The target was a bacterial haloalkane dehalogenase, possibly a single domain of it, with the sequence: MDVLRTPYERFTDLPGFPFDPHYVEVGGLRMHYLDEGPAGGDVVLLLHGEPSWSYLYRTMIPVLVDAGLRAVAIDLVGFGRSDKPADRADYTYQAHVDWTWGAVAALGLADITLVCQD

The starting binder was a 118-residue nanobody (VHH) with the sequence: QVQLVESGGGLVQAGGSLRLSCVVSGSTFSDNLYGWYRQAPGKQRELVAAILDRGITFYVDSVKGRFTISKDNAKKTVYLQMNSLKPEDTADYFCNLRFADDPNKQVWGQGTQVTVSS

All structures and binding outcomes were computed by a structure prediction model, and none was measured experimentally. Residues are numbered sequentially along each chain, not by an antibody scheme.

The site centred on a helical stretch of the target from L56 to A67, where hydrophobic side chains lay alongside the charged R58 and D66, with strands and loops nearby. In the starting model, the binder's L33 (CDR1), L47 (framework) and L52 (CDR2) rested on this stretch, and I56 and F58 of CDR2 extended from it to the neighbouring surface. CDR3 contributed R98, A100 and P103. Each variant was made from, and compared with, the running best, initially the starting design.

The first mutation, R98I, replaced a CDR3 arginine that lay against target V63 and formed a salt bridge with D66. Predicted affinity fell sharply. The variant could not be placed reliably on the target, possibly because isoleucine has neither the reach nor the charge to pair with D66.

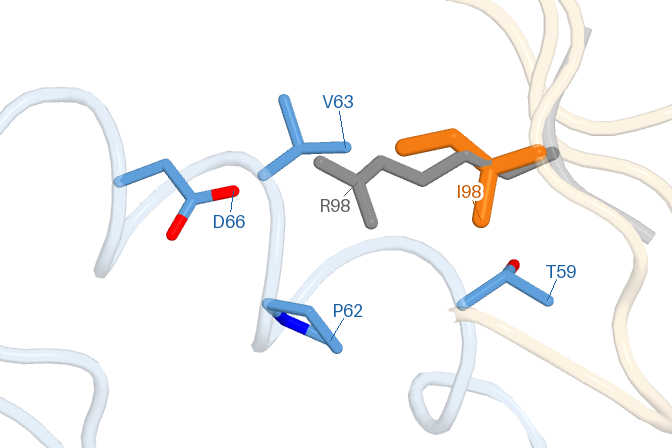
R98I overlaid on the earlier pose, with the old side chain gray, the new one orange and target T59, P62, V63 and D66 blue. Dashes in these pictures mark polar contacts in a single prediction; the text follows the consensus of the predictions, so the two can differ.

D101E lengthened an acidic CDR3 residue that only grazed target P15 and G16. Predicted affinity was essentially unchanged. Glutamate made the same marginal contact, suggesting that the extra methylene had little to engage, and the mutation was not kept.

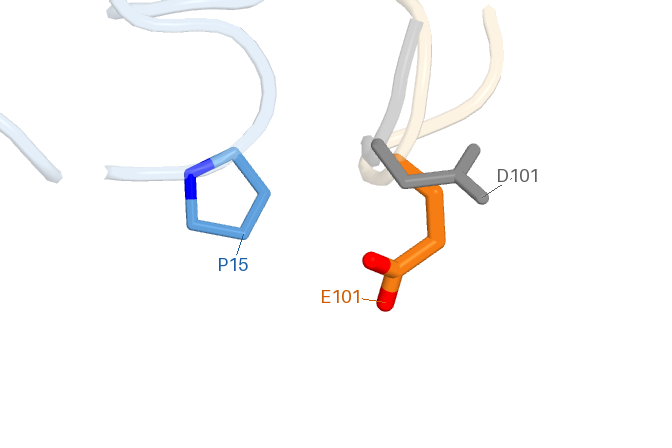
D101E beside target P15.

In CDR2, L52W put tryptophan in place of a leucine that contacted target Y57 and M60. This variant was predicted to bind much more weakly. No dependable binding mode emerged, and the indole may have been too bulky for a space that suited leucine.

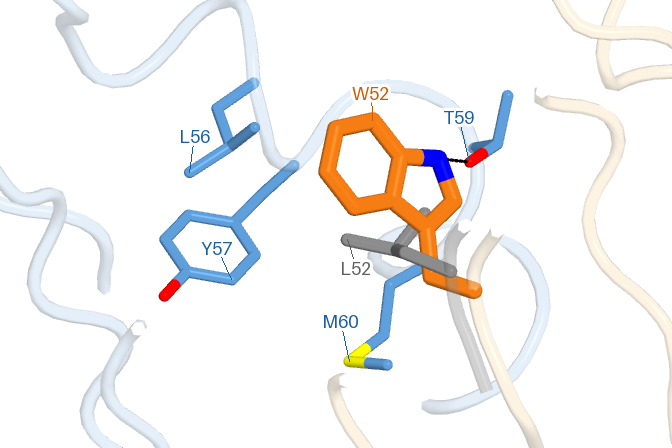
L52W with target L56, Y57, T59 and M60.

P103V exchanged the CDR3 proline that sat against target G16, T59 and P62. The modelled interface improved, and the variant became the running best. Valine kept those contacts and added target R58, although binder L52 lost its contact with target M60. Removing the proline ring may have let the loop settle more closely against the helix.

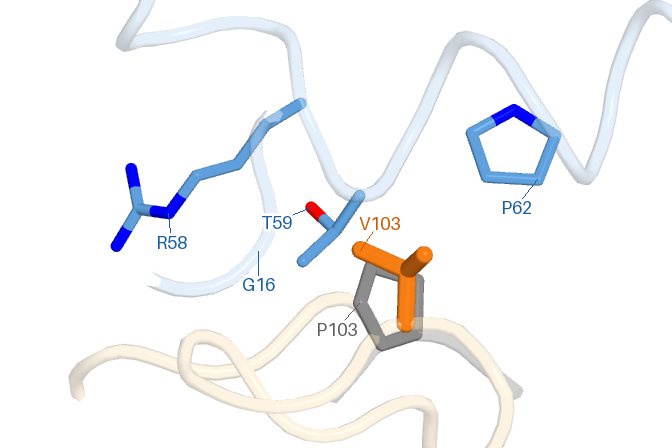
P103V among target G16, R58, T59 and P62.

On this background, F58M replaced the CDR2 ring that lay against target V44, L64, L69 and V115. The modelled interface deteriorated severely, leaving no well-defined complex. Methionine is hydrophobic, but its flexible chain probably could not cover this patch as a broad, rigid ring did.

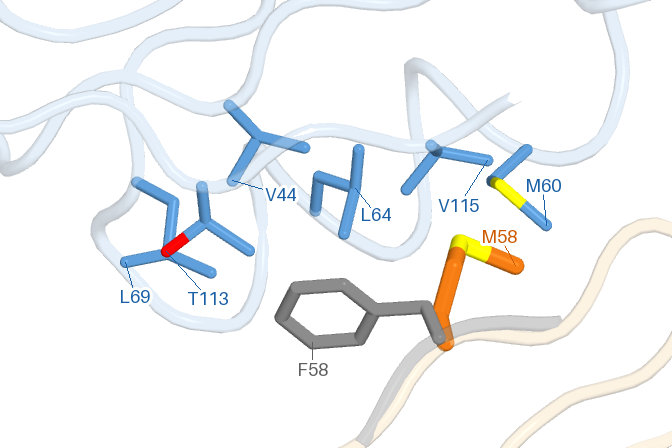
F58M superimposed on the earlier pose, near target V44, M60, L64, L69 and V115.

R98Q substituted a neutral amide for the binder arginine that met target V63 and D66. The variant was predicted to bind far more weakly, and its position on the target was uncertain. Together with R98I, this suggested that the position needed arginine's charge or length, and that polarity alone was insufficient.

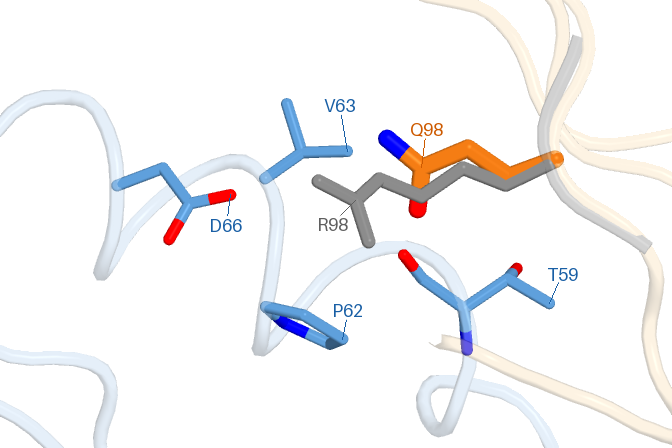
R98Q laid onto the earlier pose, with target T59, P62, V63 and D66.

F58I offered a branched aliphatic side chain to the patch of target V44, L64, L69 and V115 that phenylalanine occupied. Predicted affinity fell steeply, and no contacts could be assigned with confidence. As with methionine, hydrophobicity apparently did not compensate for the ring's size and shape.

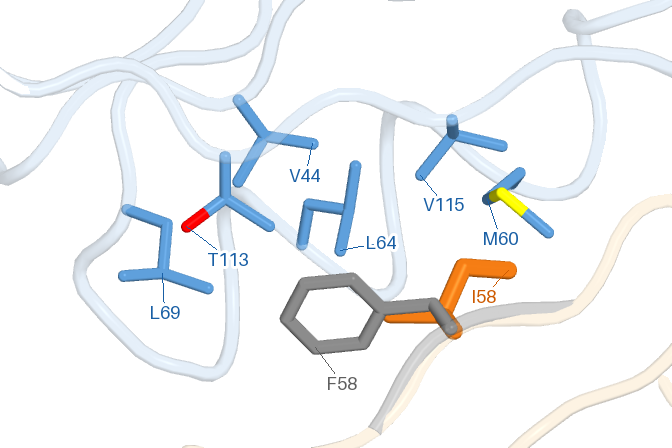
F58I overlaid on the earlier pose, near target V44, M60, L64, L69 and V115.

I56L moved the branch point of a CDR2 side chain that touched target Y57 and Q117. The modelled interface deteriorated greatly, and the binder had no reliable orientation. Because the two residues are isomers, shape or backbone preference was a likelier cause than size.

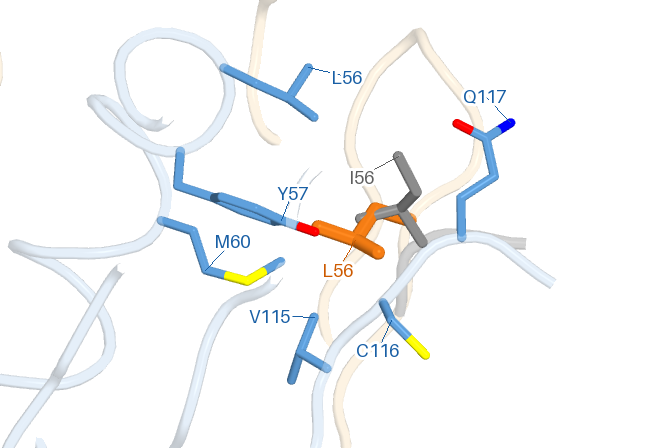
I56L placed on the earlier pose, with target L56, Y57, M60 and Q117.

At the same position, I56Y introduced a phenol ring where isoleucine met target Y57 and Q117. This variant was predicted to bind much more weakly, again without a settled arrangement on the target. Tyrosine, like leucine, lacks branching at the β-carbon, so both results were consistent with a close fit around isoleucine.

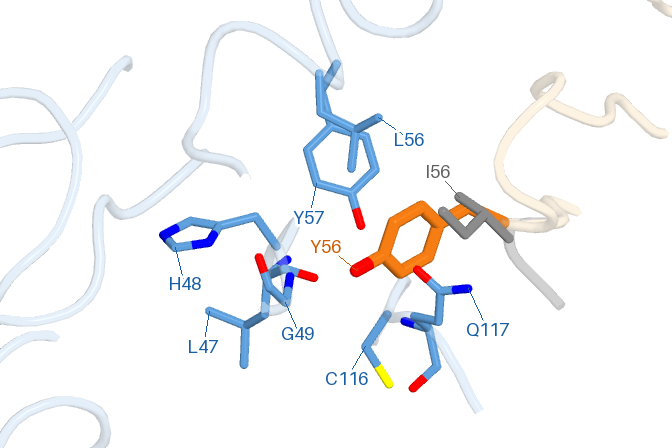
I56Y superimposed on the earlier pose, near target H48, L56, Y57 and Q117.

L33I/R98T altered both the CDR1 leucine resting on target T59, M60 and V63 and the arginine that contacted target V63 and D66. There was a large fall in predicted affinity, with no trustworthy model of the complex. Loss of the arginine could have sufficed, given the earlier variants, so the effect of L33I remained unknown.

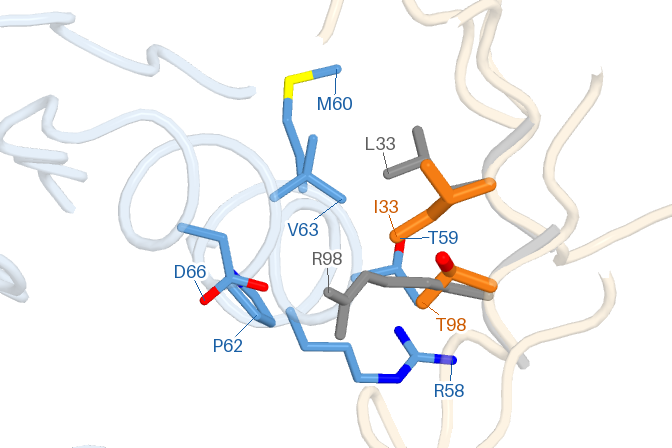
L33I/R98T laid onto the earlier pose, with target T59, M60, V63 and D66.

A50P/A100Y changed a CDR2 alanine that brushed target M60 and a CDR3 alanine whose backbone formed a hydrogen bond with target R58. The modelled interface deteriorated drastically, and the binder's placement became uncertain. Proline may have distorted the backbone, or tyrosine may have crowded the helix, but neither mutation was examined alone.

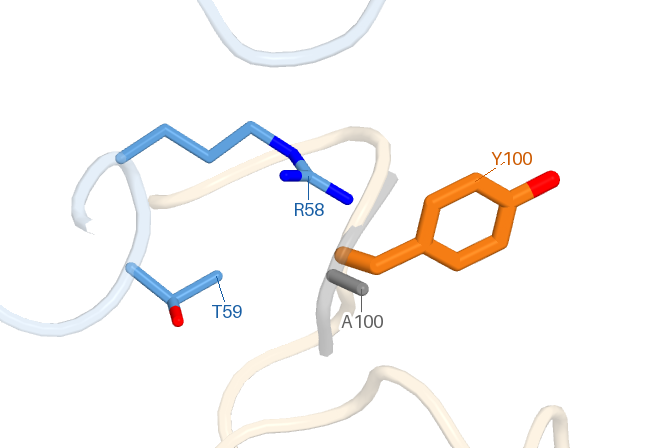
A100Y beside target R58 and T59.

L52A truncated the binder leucine that, in the running best, lay against target L56 and Y57. The variant was predicted to bind far more weakly and yielded no convincing complex. Alanine probably left a gap where tryptophan had been too large, implying a need for intermediate bulk.

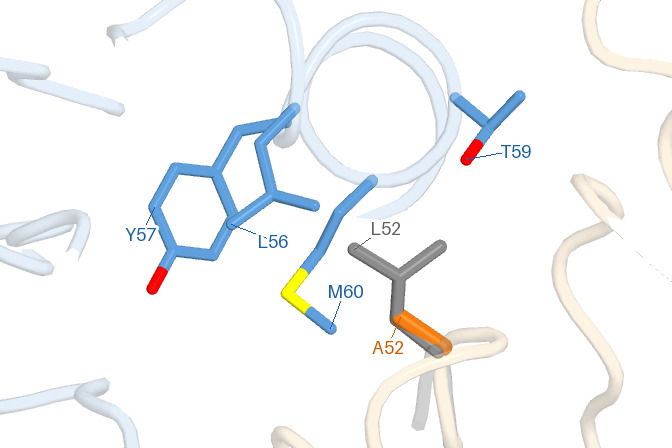
L52A overlaid on the earlier pose, with target L56, Y57, T59 and M60.

D31E extended a CDR1 aspartate that had no consistent contact with the target. Predicted affinity rose, and the mutation joined P103V in the running best. Glutamate formed a salt bridge with target R58, presumably because the extra methylene brought its carboxylate within reach. Elsewhere, binder L52 traded target L56 for M60, and binder R54 came to rest on target Q117.

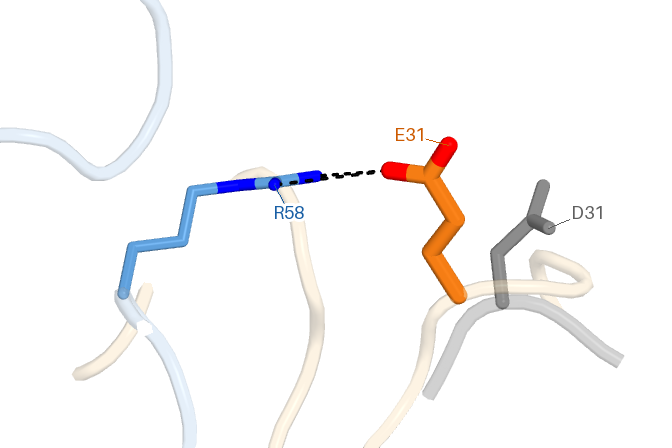
D31E beside target R58.

R54L/G55S changed adjacent CDR2 residues, of which the arginine contacted target Q117 and the glycine only skimmed C116 and D118. The variant was predicted to bind much more tightly, and both mutations were carried forward. Leucine retained the contact with Q117, while serine now lay against D118. A less flexible, uncharged side chain may have been easier to bury, and serine may have filled empty space, but their contributions could not be separated.

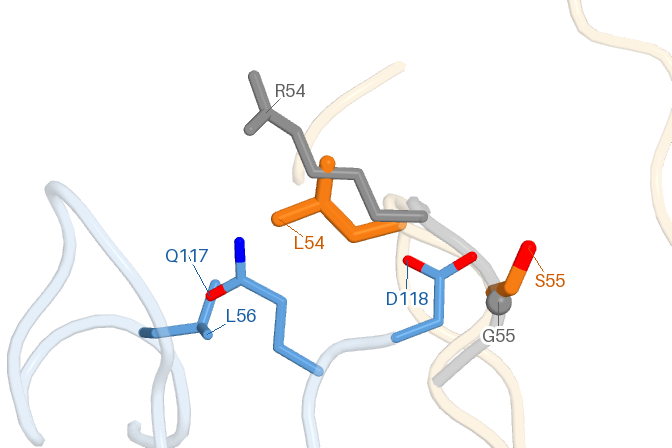
R54L/G55S with target L56, Q117 and D118.

D101Y replaced the CDR3 aspartate, which by now shared a main-chain hydrogen bond with target G16. Predicted affinity stayed about level, and the running best was retained. Tyrosine leaned on target P15 but no longer made the hydrogen bond, so the gain and loss may have cancelled.

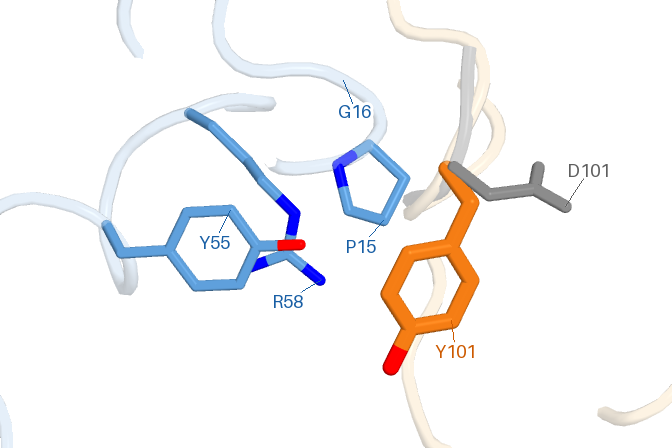
D101Y among target P15, G16, Y55 and R58.

V103T swapped a methyl for a hydroxyl in the binder valine that contacted target G16, P18, R58, T59 and P62. The modelled interface neither improved nor deteriorated appreciably, so valine stayed. Threonine kept G16, R58 and T59 but lost both prolines. The contacts did not explain why this cost so little, although the similar shape of the two side chains may have helped.

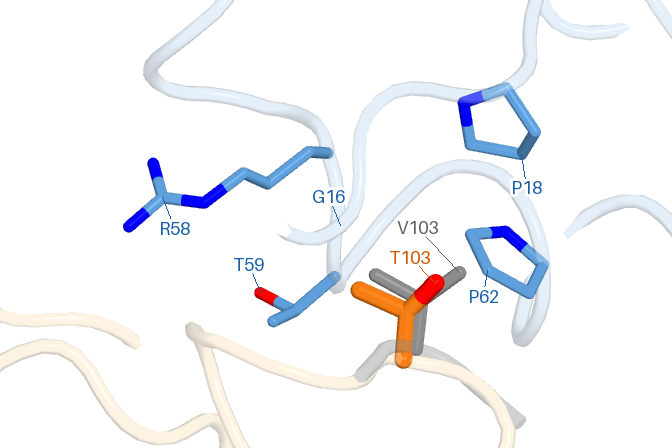
V103T with target G16, P18, R58, T59 and P62.

The best design overall carried D31E/R54L/G55S/P103V. Its interface was modelled with confidence, and it was predicted to bind much more tightly than the starting nanobody. Its sequence was: QVQLVESGGGLVQAGGSLRLSCVVSGSTFSENLYGWYRQAPGKQRELVAAILDLSITFYVDSVKGRFTISKDNAKKTVYLQMNSLKPEDTADYFCNLRFADDVNKQVWGQGTQVTVSS

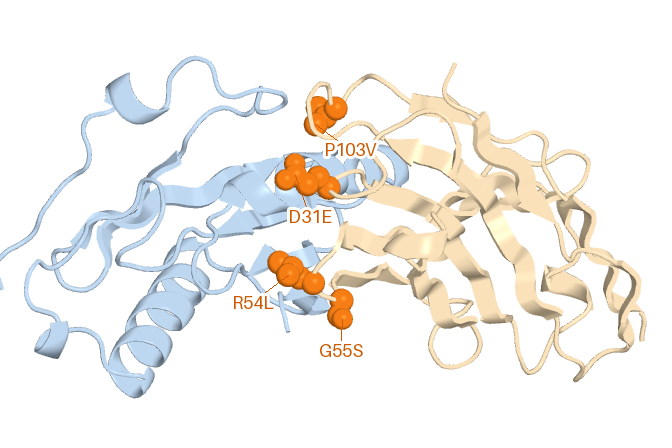
The final complex, with the target pale blue, the binder pale orange and the side chains of D31E/R54L/G55S/P103V as orange spheres.

Taken together, the predictions favoured a binder with closely fitted hydrophobic side chains on and beside the target's helical stretch: an aromatic ring at binder position 58 for target V44, M60, L64, L69 and V115, isoleucine at 56 for target L56, Y57 and Q117, and leucine at 52 for target M60. Binder L33, L47, A50 and A100 also contacted this stretch, although their individual requirements were not established. The target's charges were best met by long side chains of opposite sign, with binder R98 pairing with D66 and binder E31 with R58.

Toward the target's loops, the predictions favoured leucine and serine together at binder positions 54 and 55 and a small β-branched residue at 103, while 101 tolerated both glutamate and tyrosine. They argued against replacing R98, exchanging F58 for a non-aromatic side chain, greatly enlarging or shrinking L52, reshaping I56, or combining proline at 50 with tyrosine at 100.